Side-chain swaps in a nanobody against a bacterial response regulator

Target sequence: MSEKKLVLIVEDEPDVSSFLTILLEDNGFTTDIAGNGREGMEQAAKLHPDLITLDISMPEESGLKMYKLLKENDDLKDIPVAVVTGITPEFKRFIEQHRKLPAPEAYFEKPIDKAEFIDTAKELTGQKS

Starting nanobody: QVQLVESGGGLVQAGGSLRLSCAASGFTGDILSVYWYRQAPGKEREWVAAIILFLDLTRYADSVKGRFTISRDNAKNTVYLQMNSLKPEDTAVYYCNVRAEENYYGTVQYWGQGTQVTVSA

The two are predicted to dock like this:
Amino acid sequence: MSEKKLVLIVEDEPDVSSFLTILLEDNGFTTDIAGNGREGMEQAAKLHPDLITLDISMPEESGLKMYKLLKENDDLKDIPVAVVTGITPEFKRFIEQHRKLPAPEAYFEKPIDKAEFIDTAKELTGQKS
Amino acid sequence: QVQLVESGGGLVQAGGSLRLSCAASGFTGDILSVYWYRQAPGKEREWVAAIILFLDLTRYADSVKGRFTISRDNAKNTVYLQMNSLKPEDTAVYYCNVRAEENYYGTVQYWGQGTQVTVSA
């Protein structure tokens, strides 16, 4: 009997979080949603999800701040992070400025390719296909 | 002037290999990522592989994992798709999609015109 893997979706746009919820749950995952980086950090610590999808295009660099906090937190840094972004060079510039931070486990530019996203989520969580 | 030139397609027997190239020129900003897609007649275009250049991160569709490898040659500004152990179901037109910085403010996508890959039984 396999146990469903939990994905924490950190996204401030309800249409995007609903899309990701439906996509992941149709493919055997459970999900929870955080609307910003602060809530995301609280939920990551509480739930210890198997994967975090993190929208770095959220206002006030909320997603970038959360990314840094996650990767610097000894209790949370091993949770795989899939970065989700609009088509902008923002994350590239962030990584170039913070070269000591590890790269994310996955990176998706909106609009997300469903097959790529699900295949990656299964790989990162160890979920059986 | 931005140009994408795909090449390396052709006819090959099942079990054979081909190497596709996506050569990019005329870009003013950095190339961020390169995606490969394919489309068989009468089917929807499907994602095959991607490389995120500034992260050195590669991803593959389940149908091609272990058989296809994406790589790059920065000196030639070229991304390759090495296709090994080809199957008849790999027959399709293969497209590269290049996503690049545009003038600092945003990004832009470019599509190649495609290269035919035909795998005979």
């Amino acid at each position: 009997m396999s146990e469903k893997k939990l994905v924490l979706i950190v996204e401030d746009e309800p249409d995007v979080s609903s899309f990701l919820t439906i996509l992941l749950e149709d493919n055997g995952f459970t999900t929870d949603i955080a609307g910003n980086g602060r809530e995301g950090m609280e939920q990551a610590a509480k739930l210890h999800p198997d994967l975090i999808t993190l929208d770095i295009s959220m206002p006030e660099e909320s997603g970038l701040k959360m990314y840094k906090l996650l990767k610097e937190n000894d209790d949370l840094k091993d949770i795989p992070v899939a970065v989700v972004t609009g088509i902008t060079p923002e994350f590239k510039r962030f990584i170039e400025q913070h070269r000591k931070l590890p790269a994310p486990e996955a990176y998706f530019e909106k609009p997300i390719d469903k097959a790529e996203f699900i295949d990656t989520a299964k790989e990162l969580t160890g979920q059986k296909s | 002037q931005v140009q994408l030139v795909e090449s390396g397609g052709g006819l090959v027997q099942a079990g054979g290999s081909l190497r596709l190239s996506c050569a990019a020129s005329g870009f003013t900003g950095d190339i961020l990522s390169v995606y490969w897609y394919r489309q068989a007649p009468g089917k929807e275009r499907e994602w095959v592989a991607a490389i995120i250049l500034f992260l050195d991160l590669t991803r593959y569709a389940d149908s091609v994992k272990g058989r296809f490898t994406i790589s790059r040659d920065n000196a030639k500004n070229t991304v390759y798709l090495q296709m090994n152990s080809l199957k008849p179901e790999d027959t399709a037109v293969y497209y590269c999609n290049v996503r690049a910085e545009e003038n600092y403010y945003g990004t832009v996508q470019y599509w190649g015109q495609g290269t035919q890959v035909t795998v005979s039984a």

The site on the response regulator ran from a helix bearing Phe91, Lys92 and Ile95, across a strand bearing Tyr107 and Glu109, to an acidic helix bearing Glu116, Asp119 and Glu123. The nanobody met it with all three CDR loops and some framework. Numbering is sequential along each chain, with no antibody scheme applied.

All structures and binding outcomes here were computed, and none was measured. Each round applied one or two swaps to the reference, the best design up to that point.

Round 1. Following p.Tyr35Asn + p.Arg59Val, the binder was predicted to bind far more weakly. Tyr35 in CDR1 had only grazed the target, while Arg59 in CDR2 had formed a salt bridge with target Glu123. Valine cannot make that bridge, but the variant had no reliable pose, so neither swap could be singled out. The starting design remained the reference.

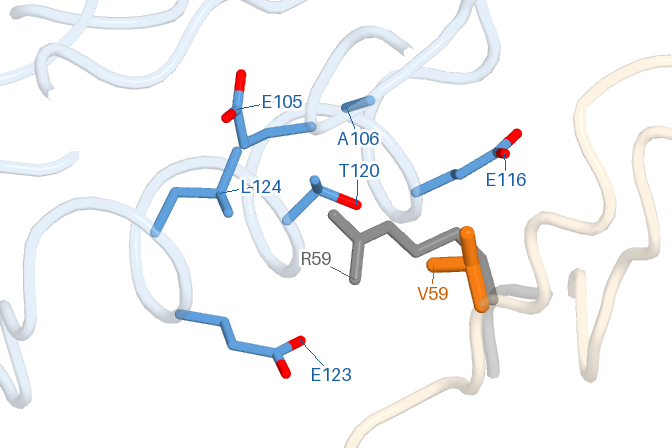
The p.Arg59Val swap near target Glu116, Thr120 and Glu123, with the old side chain gray, the new one orange and target residues blue. Throughout, dashed lines are the polar contacts of just the one model drawn; only those that persist from model to model count as bonds in the text.

Round 2. For p.Tyr104Pro, predicted affinity came back essentially flat. This CDR3 tyrosine had rested against target Arg93 and made a backbone hydrogen bond to it. Proline gave up the packing but kept the bond, suggesting that the aromatic ring contributed little. The swap was not adopted.

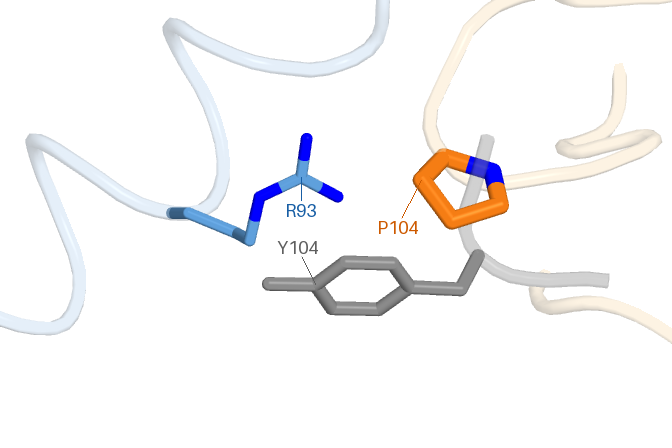
The p.Tyr104Pro swap beside target Arg93.

Round 3. With p.Asp30Ser + p.Phe54Met installed, the design was modelled as a far inferior binder. Asp30 in CDR1 had paired with target Lys92, and Phe54 in CDR2 had lain against target Phe91, Lys92 and Tyr107. The swaps removed a charge and a rigid ring together, and no dependable pose emerged to show which mattered. Both were discarded.

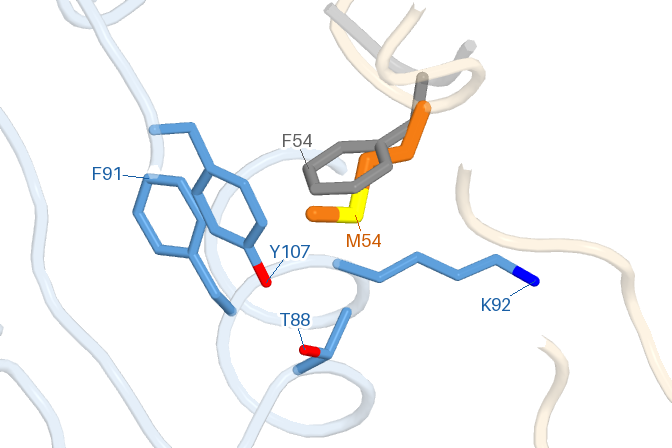
The p.Phe54Met swap among target Thr88, Phe91, Lys92 and Tyr107.

Round 4. After p.Tyr35Trp + p.Leu55Asp, computed binding was much weaker. Leu55 in CDR2 had occupied a hydrophobic patch formed by target Phe91, Ile95, Pro104 and Tyr107. Burying a carboxylate there would probably be costly, although the bulkier ring at binder position 35 might also have interfered. The complex could not be placed with confidence, and the reference stood.

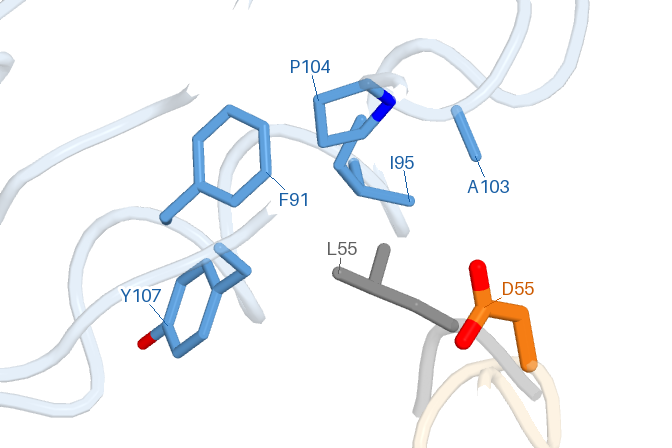
The p.Leu55Asp swap, overlaid on the earlier design's pose, with target Phe91, Ile95, Pro104 and Tyr107.

Round 5. Predicted affinity went down for p.Leu32Trp + p.Leu57His. In CDR1, tryptophan extended the leucine's contact with target Lys92 to Thr88 and Pro89. In CDR2, histidine gained a hydrogen bond to the backbone of target Pro104 and stayed against Glu105, but left Ala106. Binder Leu55 also lost touch with target Phe91, so the new contacts may have come at the expense of hydrophobic fit. Neither swap was kept.

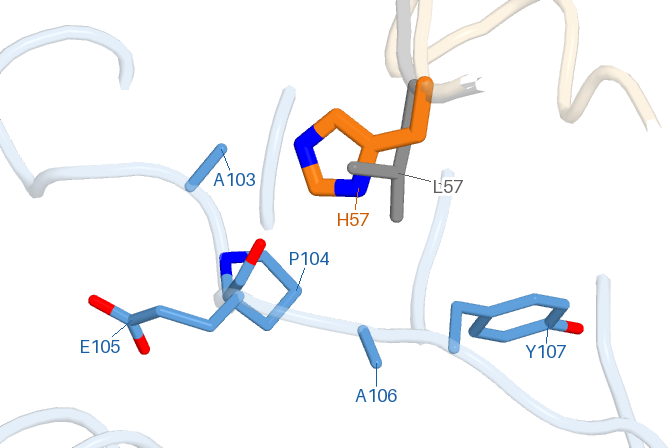
The p.Leu57His swap alongside target Pro104, Glu105 and Ala106.

Round 6. With p.Arg59His in place, the design was predicted to be a superior binder, and it became the reference. The salt bridge to target Glu123 disappeared, and histidine only brushed target Ala106 and Thr120. Elsewhere, binder Tyr35 gained packing and a hydrogen bond with target Glu116, and framework Trp47 reached target Ala115. The shorter side chain may have let its neighbors settle closer. Losing that bridge alone was therefore an unlikely explanation for round 1.

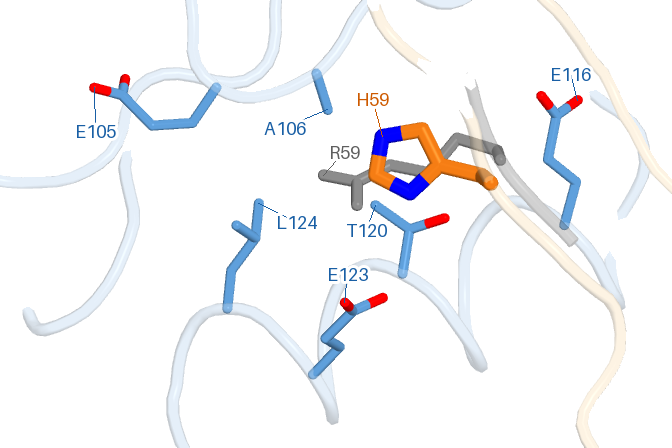
The p.Arg59His swap near target Ala106, Thr120 and Glu123.

Round 7. Following p.Ala50Ile + p.Thr107Tyr, the binder was expected to bind far more weakly. In the new reference, CDR3 Thr107 touched target Pro89 and hydrogen-bonded to Glu109, whereas tyrosine merely leaned on Glu109. Isoleucine at CDR2 position 50, like alanine, scarcely reached target Glu116. The lost bond or added bulk could have been responsible, and the pair was dropped.

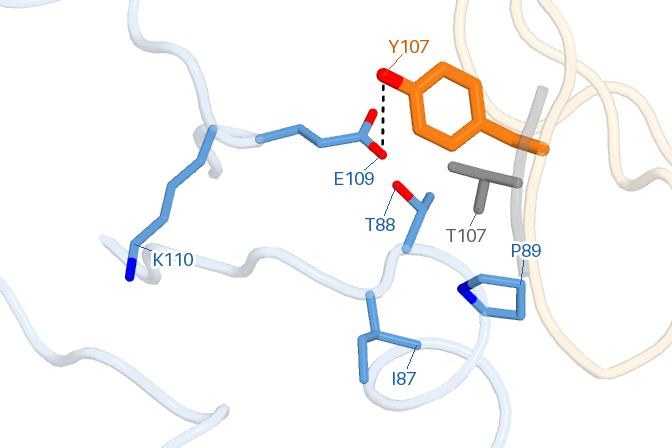
The p.Thr107Tyr swap near target Ile87, Pro89 and Glu109.

Round 8. For p.Phe54Pro + p.Gly106Ser, predicted affinity fell steeply, and no trustworthy pose was found. Proline removed the ring that had met target Phe91, Lys92 and Tyr107, and would also constrain the CDR2 backbone. Gly106 in CDR3 had hardly touched target Pro89, though glycine can matter for loop shape. The reference was unchanged.

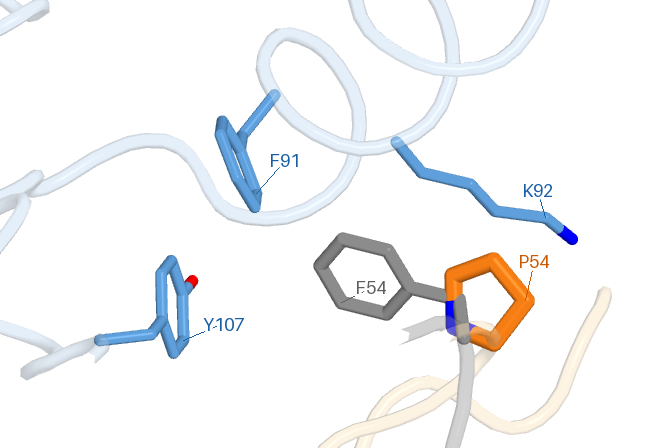
The p.Phe54Pro swap facing target Phe91, Lys92 and Tyr107.

Round 9. Carrying p.Phe54Tyr + p.Leu55Phe, the design was computed to be a much poorer binder and was set aside. Phe55 kept the leucine's partners and added target Ala103, but Tyr54 left target Phe91 and Tyr107 and lay against Lys92 and Glu96. Binder Asp30 and Leu32 also stopped packing against target Lys92. Two enlarged neighbors may have been more than the patch could hold.

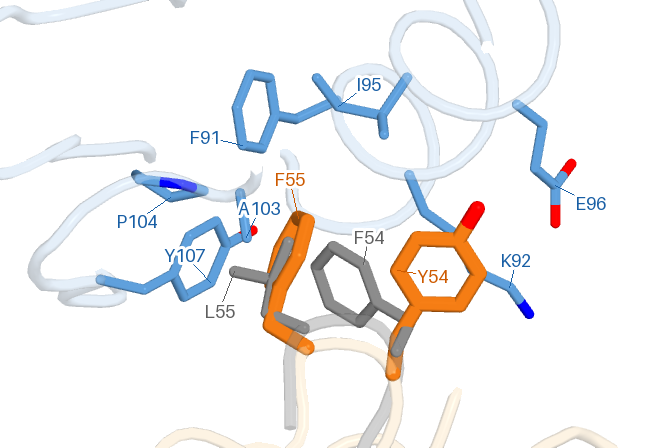
The p.Phe54Tyr + p.Leu55Phe swaps among target Phe91, Lys92, Ile95, Glu96 and Tyr107.

Round 10. After p.Tyr104Pro + p.Tyr105Arg, predicted binding was stronger, and both swaps entered the reference. Binder Pro104 again kept the backbone bond to target Arg93. Arg105, like the tyrosine before it, skimmed target Ile87 and Pro89, and it also approached Gly86 and Glu90. Attraction to that glutamate was plausible, but no salt bridge appeared. Proline alone had been neutral, which hinted at a role for arginine, though that test used an earlier reference.

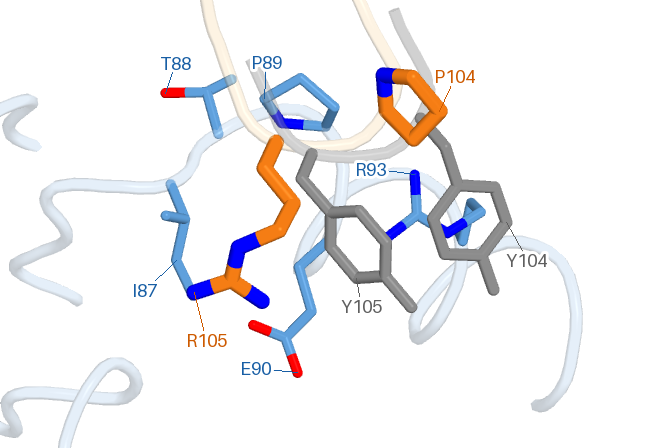
The p.Tyr104Pro + p.Tyr105Arg swaps near target Ile87, Pro89, Glu90 and Arg93.

Round 11. Modelled affinity dropped sharply for p.Tyr35Phe + p.Glu101Arg. Phenylalanine lacked the hydroxyl with which Tyr35 had bonded to target Glu116. CDR3 Glu101, by then resting on target Pro89, had originally paired with target Lys92 and Arg93, so a positive charge there might have been repelled. Without a credible pose these remained guesses, and the reference stood.

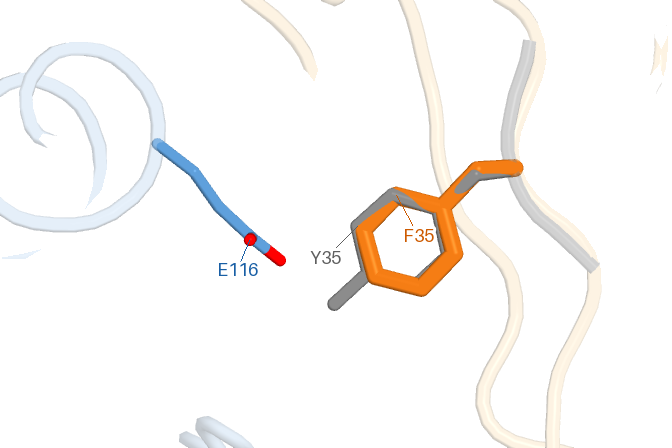
The p.Tyr35Phe swap, overlaid on the earlier design's pose, beside target Glu116.

Round 12. With p.Leu57Ser + p.Glu101Asp installed, the design was predicted to be a far inferior binder. Leu57 had covered target Glu105, Ala106 and Tyr107, a stretch that serine is probably too small to span. Aspartate kept the charge of Glu101 but shortened its reach toward target Pro89. The pose was again unresolved, and neither swap went forward.

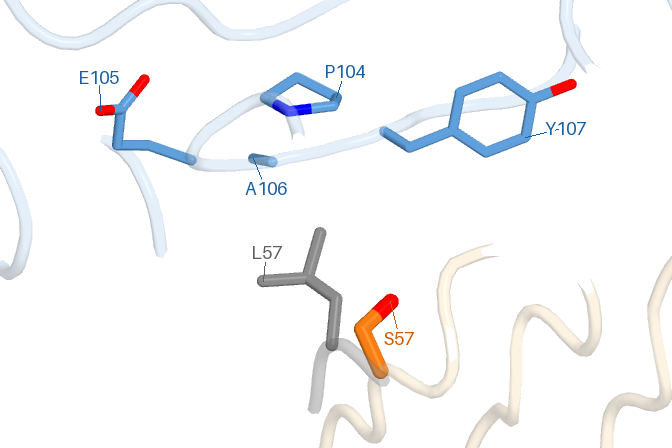
The p.Leu57Ser swap alongside target Glu105, Ala106 and Tyr107.

Round 13. Following p.Phe54Val, the binder was predicted to bind far more weakly, so phenylalanine stayed. The ring had contacted target Thr88, Phe91, Lys92 and Tyr107, whereas valine reached only Lys92. Binder Leu57 and His59 also came away from target Tyr107. This single swap showed that hydrophobicity alone was insufficient, and suggested that the ring seated the surrounding loop.

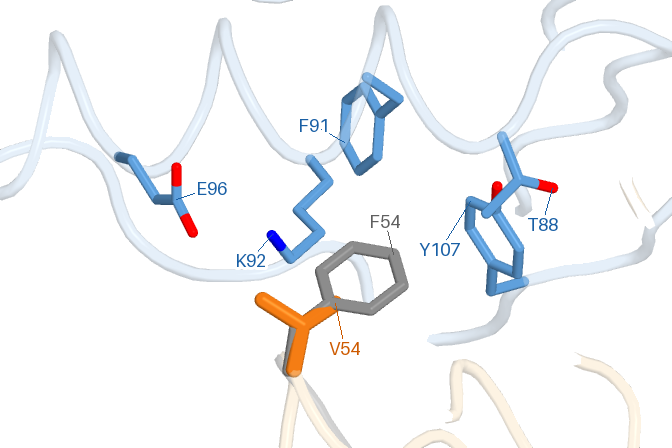
The p.Phe54Val swap facing target Thr88, Phe91, Lys92 and Tyr107.

Round 14. Predicted affinity went up for p.Ser33Ile + p.Ala50Thr, and this design became the reference. CDR1 Ser33 had held no steady contact, while isoleucine settled against target Tyr107. Thr50 hydrogen-bonded to target Glu116, which alanine could not do, as binder Tyr35 released that residue. CDR3 Arg99 also regained a salt bridge with target Glu109. Both swaps suited their surroundings, but their shares could not be separated.

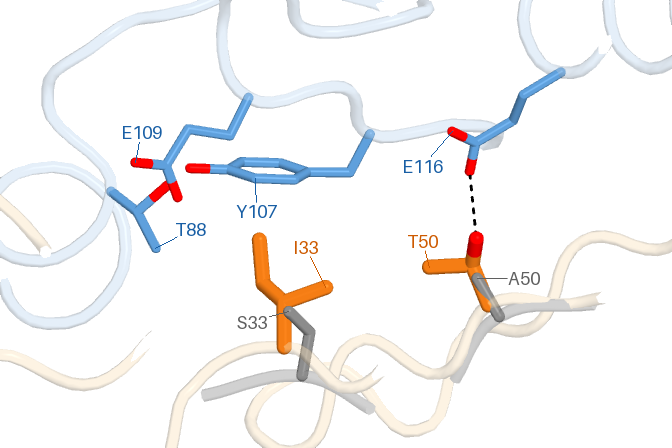
The p.Ser33Ile + p.Ala50Thr swaps with target Tyr107, Glu109 and Glu116.

Round 15. With p.Tyr35Arg + p.Leu55Thr in place, the design was modelled as a much poorer binder and was not retained. Arg35 turned marginal contacts into salt bridges with target Glu109 and Glu116. Thr55, however, touched only target Ala103, abandoning the leucine's hydrophobic patch, and binder Leu57 and His59 lost contacts with target Tyr107. The new charge pairs apparently could not make up for the disrupted packing.

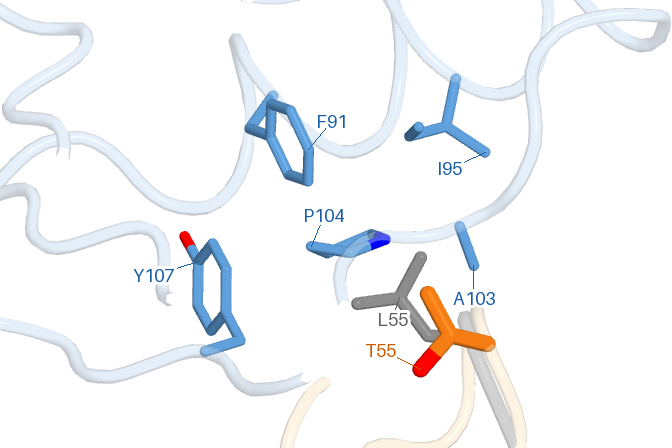
The p.Leu55Thr swap near target Phe91, Ile95, Ala103 and Tyr107.

Round 16. After p.Pro104Glu, the binder was expected to bind about as strongly as before, and proline was kept. Glutamate preserved the backbone hydrogen bond to target Arg93 without forming a salt bridge to it. As in round 2, this position seemed to work through its main chain.

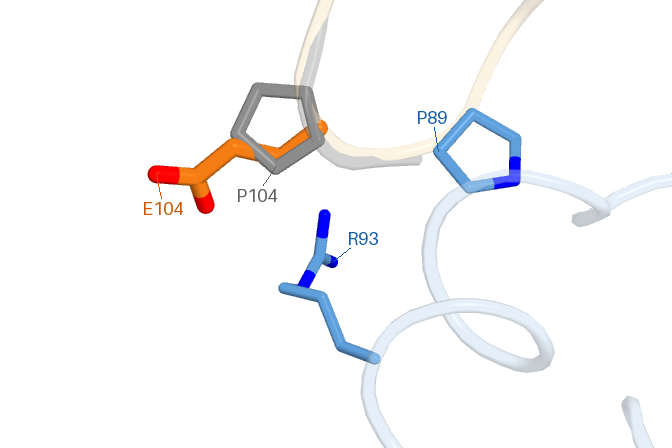
The binder's p.Pro104Glu swap near target Pro89 and Arg93.

The best design was the reference from round 14, carrying p.Ser33Ile + p.Ala50Thr + p.Arg59His + p.Tyr104Pro + p.Tyr105Arg. It was predicted to bind far better than the starting nanobody, with a confidently modelled interface.

Final sequence: QVQLVESGGGLVQAGGSLRLSCAASGFTGDILIVYWYRQAPGKEREWVATIILFLDLTHYADSVKGRFTISRDNAKNTVYLQMNSLKPEDTAVYYCNVRAEENPRGTVQYWGQGTQVTVSA

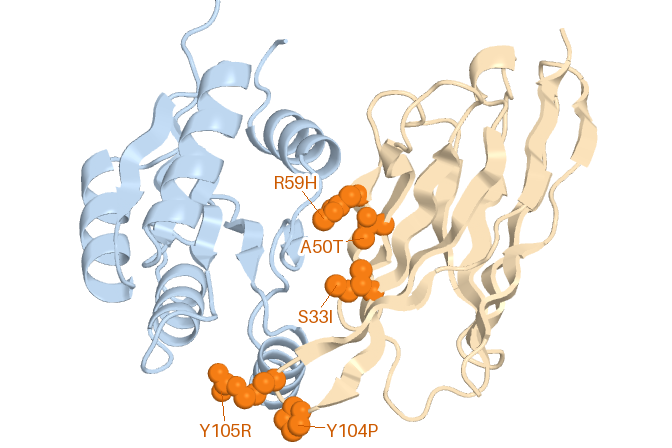
The whole final complex, with the target pale blue, the binder pale orange and side chains that differ from the start as orange spheres.

Against this target, the predictions favored close hydrophobic packing around its Phe91 and Tyr107. The binder supplied phenylalanine at 54 and aliphatic side chains at 33, 52, 55 and 57. The evidence was firmest for Phe54, since positions 33, 55 and 57 changed only in paired swaps and 52 never changed.

Around that core, the predictions favored compact hydrogen-bonding residues. In the final model, binder Thr50 and His59 both bonded to target Glu116, His59 also bonded to the backbone of target Tyr107, and binder Thr107 bonded to target Glu109. Framework Trp47 lay against the acidic helix, and binder Asp30, Lys65 and Arg99 paired with target Lys92, Glu123 and Glu109, respectively. Binder position 104 tolerated tyrosine, proline or glutamate, and the favored design had arginine beside it.

The predictions argued against replacing Phe54, putting polar residues at binder positions 55 or 57, and enlarging 54 and 55 together. Every variant that altered binder Tyr35 or Glu101 also fared badly, though always with a second swap. Above all, they disfavored new salt bridges or hydrogen bonds that came with a loss of core packing.